# A helical minibinder against a VapC toxin

The target is a VapC family toxin from a type II toxin-antitoxin system of *Mobiluncus*.

Target sequence: MPENLLPNPKGPIYVIDNSFLVDYLVNENRPELPPEPGTWIAPDLLQLEFISALRSLILSGAMTEEESLNLLDDFFGISLFLFPTTKEQLLRCLTLSHRFTVYDAAYVVLAREMNATLVTHDLRLAREAEKLVEVFTGE

The site centers on the target's stretch from Asp73 to Phe83, which runs from a helix through a loop into a strand. Around it lie Pro7, Pro9, Ile13, Thr39, Glu113 and Met114. The binder has 78 residues and faces this surface with its second and third helices.

Starting binder: MSDVREELEEIRDELEDAPDPSEEFERLQEAWDKVNKLYLRARRGDFTDDDFEAIYEFKRELSREAREIILELRRESR

The two are predicted to dock like this:
């Protein structure tokens, strides 16, 4: 188990987005992790975003179907809580739609609700999101 | 009862009677890990649609419980 996923019930909460997740599971070099161990959470829409990324890699020829299924199993094996998006969160996503796509807003809204740090490798998202929540990019 | 459902019941039993929210959350994290390992093992054997649904629903229940406990722990730390 990665050290940042060890039980720490009063430690930091991290919201993981797809850009970080893809780098964490797919790339040969593991990305830099937040220095303090904590709990990883995400909106459950992350599941479809991850599958969409795998599909793109298959279609481009960068990945076989067998490799993608192994990565999906790896995804299901990490210590990451996946939360359904609530009606209240959906309404908040709409109020942020002038600043973020609704998909990006879902991560920001969850991070605000849980007083969590957003972990993302999407620097455009990071620049806009850091105005509202703590952000970790590993750079 | 399938082996998957029996194992899920055992994992659920380990969550009972936690003395405080911090221990409850730690047990939820351990349960999450056990369920994910169960999924990976079960897929290598006889794995049914009912097995997947049981695991998926169990993980959704754990996530709802985790959300409530995280929010409780954040209030206590203020």
């Amino acid at each position: 188990m990665p050290e940042n996923l060890l039980p720490n019930p009063k430690g930091p909460i991290y919201v993981i987005d797809n850009s970080f997740l893809v780098d964490y599971l797919v790339n040969e070099n593991r990305p830099e992790l937040p220095p303090e161990p904590g709990t990883w959470i995400a909106p459950d829409l992350l599941q479809l975003e991850f599958i969409s990324a795998l599909r793109s890699l298959i279609l481009s020829g960068a990945m076989t179907e067998e490799e993608s299924l192994n990565l999906l199993d790896d995804f299901f094996g990490i210590s990451l809580f996946l939360f359904p998006t609530t009606k209240e969160q959906l309404l908040r996503c709409l109020t942020l739609s002038h600043r973020f796509t609704v998909y990006d807003a879902a991560y920001v809204v969850l991070a605000r609700e849980m007083n969590a740090t957003l972990v993302t490798h999407d620097l455009r998202l990071a620049r806009e999101a850091e105005k509202l929540v703590e952000v970790f990019t590993g750079e | 009862m399938s082996d998957v459902r029996e194992e899920l019941e055992e994992i659920r039993d380990e969550l009972e009677d936690a003395p405080d929210p911090s221990e409850e959350f730690e047990r939820l994290q351990e349960a999450w890990d056990k369920v994910n390992k169960l999924y990976l093992r079960a897929r290598r054997g006889d794995f049914t649609d009912d097995d997947f649904e049981a695991i998926y629903e169990f993980k959704r229940e754990l996530s709802r419980e985790a959300r409530e406990i995280i929010l409780e722990l954040r209030r206590e730390s203020r």

All structures and binding outcomes here come from a structure prediction model, and none has been measured in an assay. Each design is made from the baseline, the best design up to that point, and compared with it.

## Helix 3 and the target's strand

The first design combines Phe25Met, Arg67Tyr and Arg74Leu, and computed binding goes up. On helix 3, Tyr67 replaces the arginine's salt bridge to the target's Glu113 with a hydrogen bond, while still lying against Phe83 and Met114. Leu74 gives up contacts with the target's Gly11 backbone and Ile13, and meets Met114 instead. On helix 2, Met25 keeps the target's Pro9 and Phe81 but loses Thr39. Less charge around a largely nonpolar patch may help, though no substitution can be credited alone. All three enter the baseline.

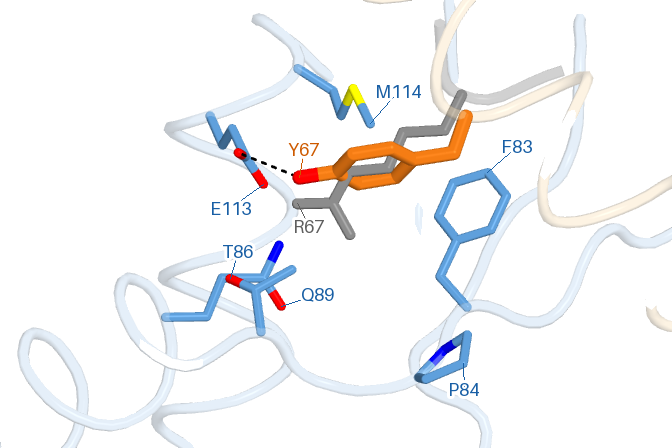
Arg67Tyr near the target's Phe83, Glu113 and Met114, with the old side chain gray, the new one orange and target residues blue. Dashes in these pictures mark polar contacts in a single prediction; the description keeps to bonds found in a majority of the models.

With Glu26Ser, Arg60Lys and Ala66Lys, computed binding falls sharply, and the model cannot place the binder with confidence. Neither Glu26 nor Arg60 has a steady target contact in the baseline, whereas Ala66, on helix 3, rests against the target's Phe81. A long, charged lysine in that small space is the likeliest cause, but it is not tested alone.

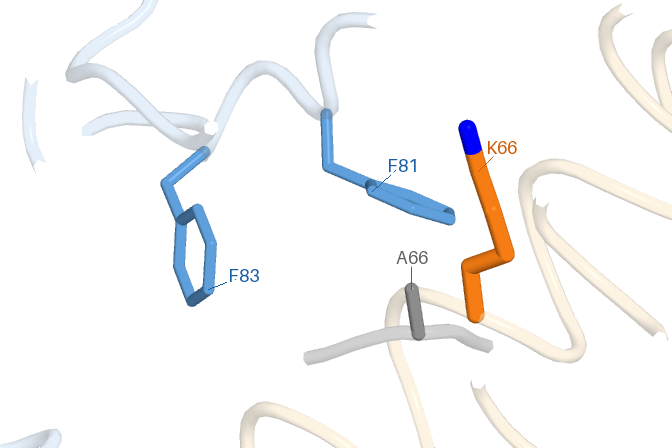
Ala66Lys beside the target's Phe81 and Phe83.

Ser63Val sends computed binding far down, again leaving no reliable model of the complex. Ser63, on helix 3, hydrogen bonds to the backbone of the target's Leu82 and touches Phe83. Valine has no hydroxyl and adds a branched side chain, so it probably both removes the bond and crowds the strand.

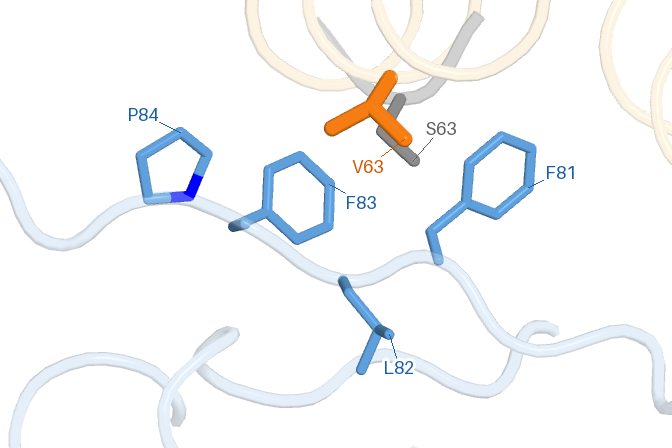
Ser63Val beside the target's Phe81, Leu82 and Phe83.

## Helix 2 and the central loop

Pro21Ala leaves computed binding about the same. The position lies near the start of helix 2, where neither residue makes steady contact with the target, and the baseline keeps proline.

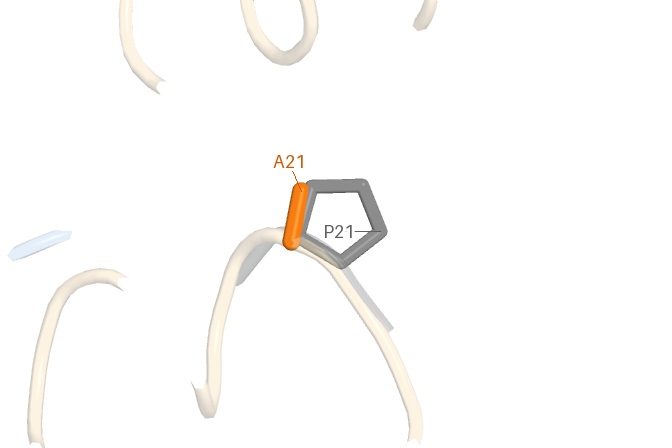
Pro21Ala, with no target residue close enough to be drawn.

Tyr39His, Lys59Trp and Tyr67Ala together bring a large drop in computed binding, and the binder's placement becomes uncertain. Each replaces a residue with a hydrogen bond to the target: Tyr39 on helix 2 to Asp73, Lys59 on helix 3 to the Phe76 backbone, and Tyr67 to Glu113. Alanine also removes the ring that covers the target's Phe83 and Met114. Any or all of these changes could be responsible.

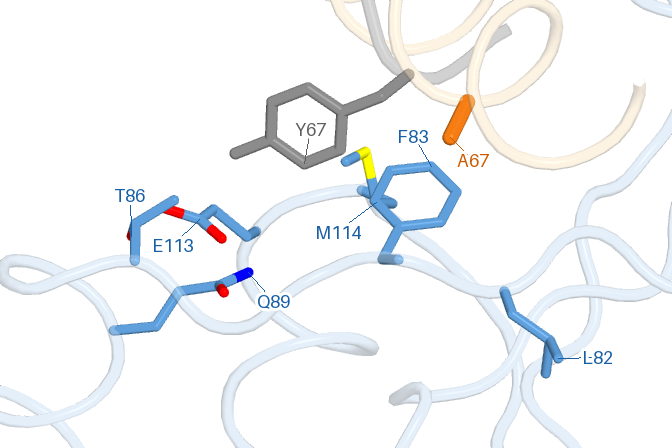
Tyr67Ala near the target's Phe83, Glu113 and Met114.

Computed binding rises greatly with Trp32Met. In the middle of helix 2, tryptophan touches the target's Ser79, Leu80 and Phe81; methionine touches only Ser79 and Phe81. New contacts appear elsewhere, however. The binder's Asp33 hydrogen bonds to Ser79, its Asn36 bonds to the Ile78 backbone, and its Phe52 reaches Phe76. The slimmer, flexible side chain seems to let the binder settle better against the loop, and Met32 joins the baseline.

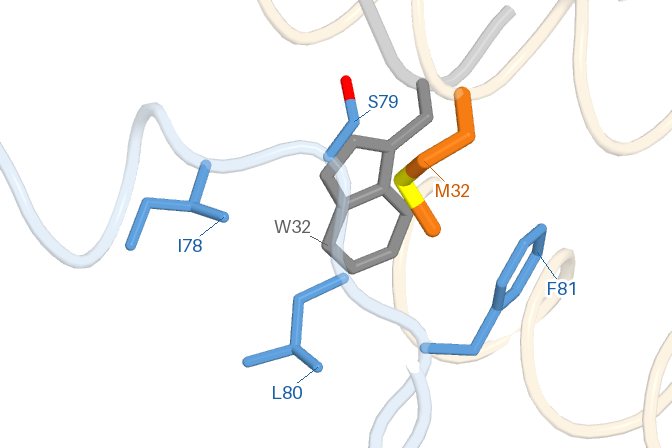
Trp32Met beside the target's Ile78, Ser79, Leu80 and Phe81.

## The flanks at Met114, Asp73 and Pro9

The helix 3 substitutions Tyr67Trp, Ile70Val and Leu71Ala take computed binding down steeply. Trp67 keeps the target's Phe83 but meets Pro84 and Thr86 in place of Glu113 and Met114. The shorter Val70 no longer reaches the target's Ile13, and Ala71 loses leucine's contacts with Glu113 and Met114. The binder's Ser63 also parts from Phe83. Together the changes appear to uncover the patch around Met114.

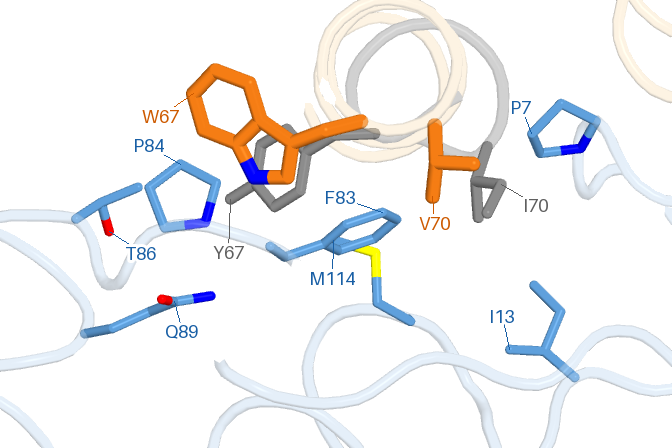
Tyr67Trp and Ile70Val near the target's Ile13, Phe83, Thr86 and Met114.

For Asp33Ser, Tyr39Lys and Leu73Tyr, computed binding is much lower. Ser33 only grazes the target's Ser79, where aspartate makes a hydrogen bond. Lys39 forms a salt bridge with the target's Asp73 but lacks tyrosine's contact with Phe76, and the binder's Phe52 and Met32 lose Phe76 and Ser79, respectively. On helix 3, Tyr73 makes fuller contact with the target's Pro9. That gain and the new charge pair apparently cannot offset the looser fit along the central stretch.

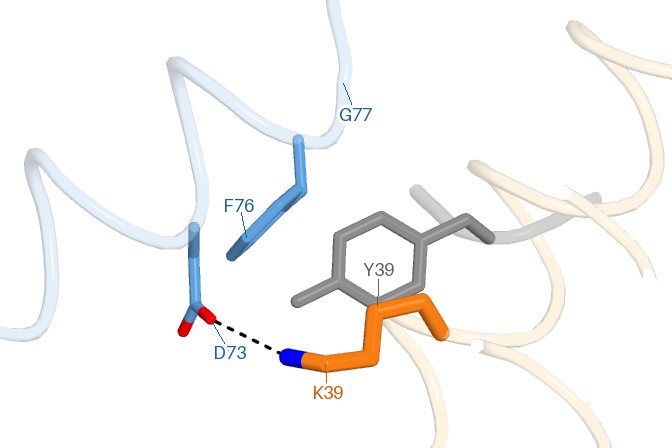
Tyr39Lys beside the target's Asp73, Phe76 and Gly77.

Leu73Ile makes little difference to computed binding. The binder's leucine only brushes the target's Pro9, and isoleucine has no steady contact, so there seems to be little to lose. Leucine stays.

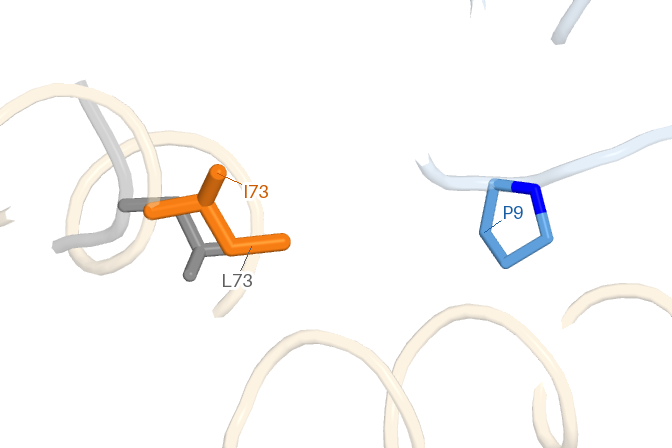
The binder's Leu73Ile near the target's Pro9.

## Around the Phe81 and Phe76 rings

Computed binding goes down with Gln29Tyr, Met32Asp and Ile70Trp. Tyr29, on helix 2, keeps a hydrogen bond to the target's Thr39 and spreads over Pro7, Asn8, Pro9 and Phe81. Trp70 extends its reach to the target's Thr39, Ile41, Phe81 and Phe83, and the binder's Arg60 gains a salt bridge with Asp44. Asp32 bonds to Ser79 but places a charge beside the Phe81 ring. Meanwhile the binder's Asp33 and Asn36 lose their hydrogen bonds to the loop, and Met25 loses Phe81. Added bulk, the misplaced charge or both may disturb the fit despite the wider contact.

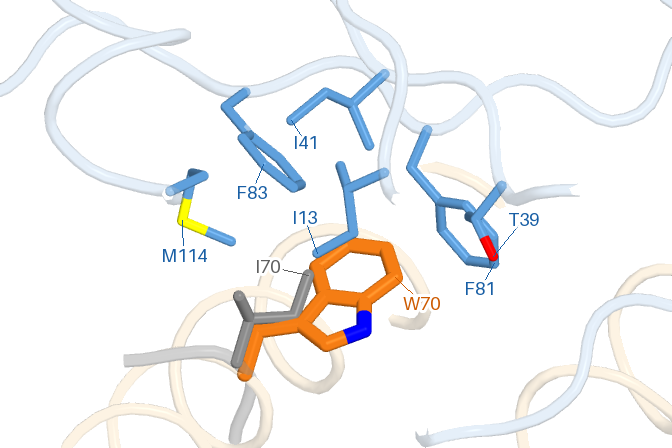
Ile70Trp among the target's Ile13, Thr39, Ile41, Phe81, Phe83 and Met114.

Leu28His holds computed binding roughly level. Both side chains merely skim the target's Phe81 from helix 2, which may explain why a more polar residue is tolerated. It is not carried forward.

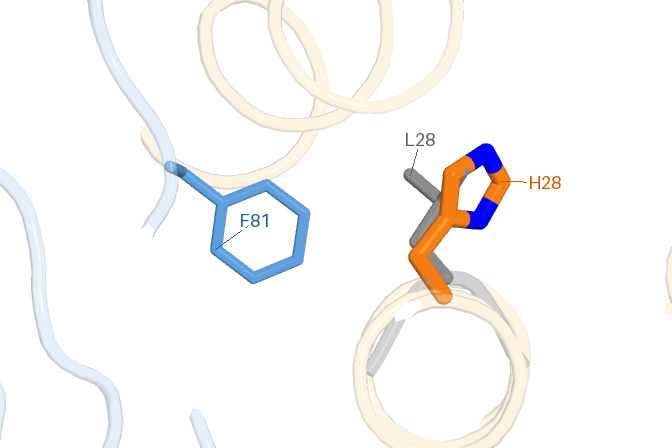
Leu28His near the target's Phe81.

A large fall in computed binding follows Lys59Tyr. Tyrosine still hydrogen bonds to the backbone of the target's Phe76, and the only contact lost is between the binder's Leu74 and the target's Asn115. The contacts do not explain a fall of this size. One possibility is that lysine's flexible, positive side chain suits the exposed carbonyls at the end of the target's helix better than a rigid ring, which would also fit the earlier design containing Trp59.

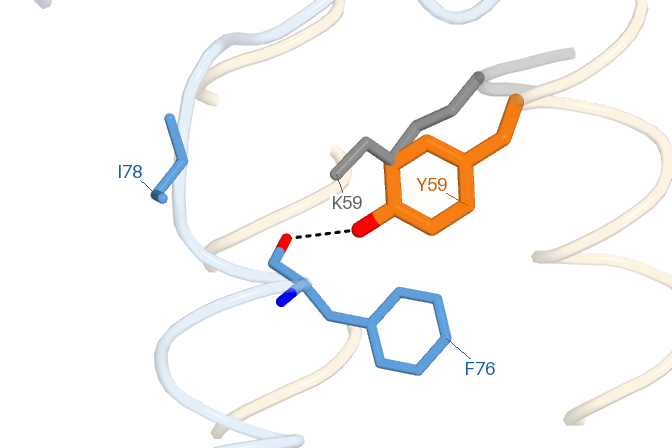
Lys59Tyr beside the target's Phe76 and Ile78.

## The Gly77 turn and the binder's periphery

Asn36Ser raises computed binding. From helix 2, serine does what asparagine does, touching the target's Gly77 and hydrogen bonding to the Ile78 backbone. In addition, the binder's Gln29 now bonds to Ser79, and its Lys59 to the Ile78 backbone. The shorter side chain may let the loop come closer. The contact between the binder's Leu74 and the target's Asn115 is lost here too, so it seems dispensable. Ser36 becomes part of the baseline.

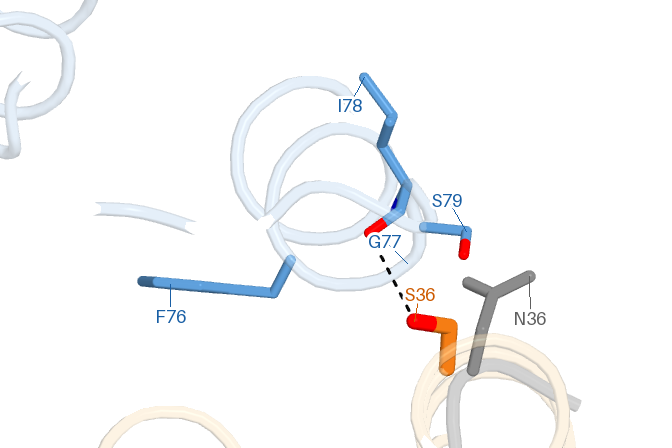
Asn36Ser beside the target's Phe76, Gly77, Ile78 and Ser79.

With Leu40Arg, Glu65Met and Leu73Ile, computed binding is essentially unchanged. Arg40, on helix 2, keeps leucine's contact with the target's Gly77 and adds a hydrogen bond to its backbone. Ile73 now touches the target's Asn8 and Pro9, while position 65 makes no steady contact with either side chain. The binder's Tyr39 and Tyr67 pick up Gly77 and Thr86, respectively, but Gln29 loses its bond to Ser79 and Ser36 parts from Gly77. Gains and losses may cancel, and the baseline stands.

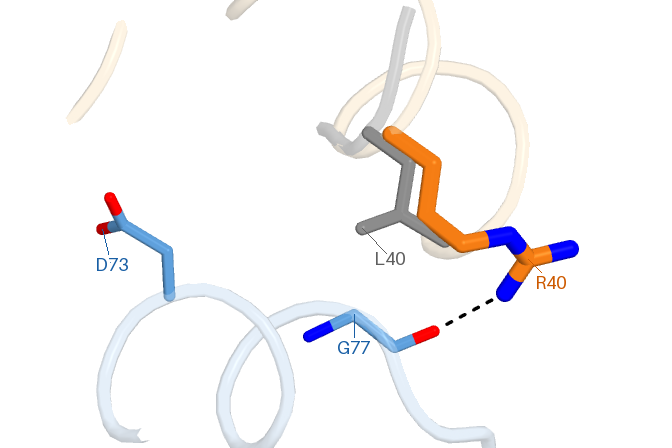
Leu40Arg near the target's Asp73 and Gly77.

Met1Gly has no clear effect on computed binding and is not kept. Neither residue at the binder's N-terminus holds a contact with the target, although the binder's Tyr67 loses some of its packing against Glu113 in this model.

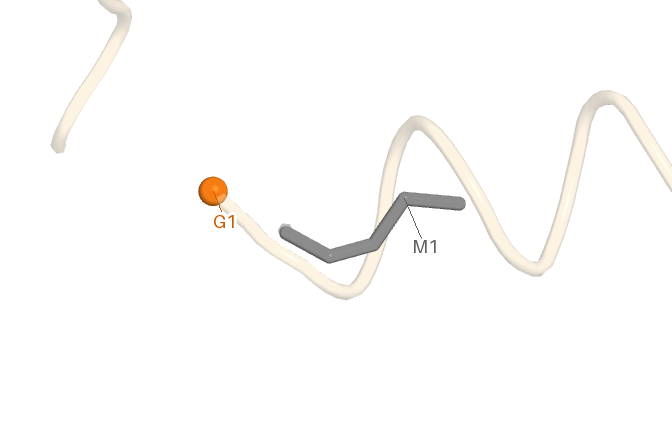
Met1Gly, with the old binder laid onto the new pose and no target residue close enough to be drawn.

Tyr39Glu lowers computed binding. Glutamate still touches the target's Phe76, but it loses tyrosine's hydrogen bond to Asp73 and brings a like charge near that residue. The binder's Phe52 and Tyr56 also leave Phe76, and Lys59 loses its bond to the Ile78 backbone. Tyrosine probably suits the position by offering a hydroxyl to the acid and a broad ring to the phenylalanine, a combination that histidine, lysine and glutamate all lack.

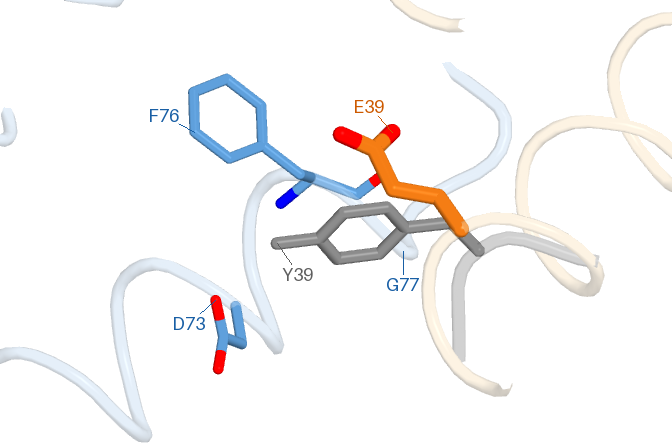
Tyr39Glu beside the target's Asp73, Phe76 and Gly77.

## The interface as a whole

The best design overall carries Phe25Met, Trp32Met, Asn36Ser, Arg67Tyr and Arg74Leu. Its computed binding is far above that of the starting binder, and its interface is predicted with confidence.

Final binder: MSDVREELEEIRDELEDAPDPSEEMERLQEAMDKVSKLYLRARRGDFTDDDFEAIYEFKRELSREAYEIILELLRESR

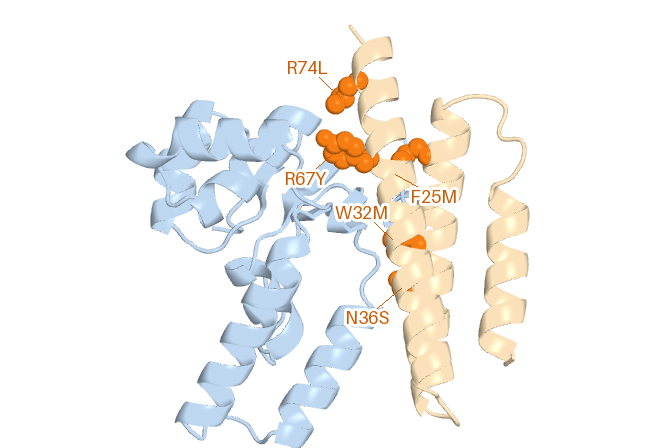
The final complex, with the target pale blue, the binder pale orange and the side chains that differ from the start as orange spheres.

Along the target's central loop, the predictions favor slim side chains and well-placed hydrogen bonds. The clearest evidence is for methionine at binder position 32, against Ser79 and Phe81, and serine at 36, against the Ile78 backbone. They also favor keeping Ser63 for the Leu82 backbone and Lys59 for the Phe76 and Ile78 backbone. The binder's Gln29 and Asp33 bond to Ser79, though neither is tested alone.

At one end of the site, the models favor the binder's Tyr39 spanning Asp73 and Phe76, with Arg43 pairing with the acid and Phe52 and Tyr56 against the ring. At the other, evidence from combined substitutions favors Tyr67, Ile70, Leu71 and Leu74 over the target's Met114 patch, with a small Ala66 beside Phe81. Binder positions 1, 21, 28, 65 and 73 appear to tolerate change.

The predictions argue against bulk at binder position 32, an aromatic ring at 59, valine at 63 and an acid at 39. Less certainly, they disfavor charges beside the target's Phe81 and shortened side chains over Ile13 and Met114. They reward a close fit to the target's loop and strand more consistently than a broader footprint.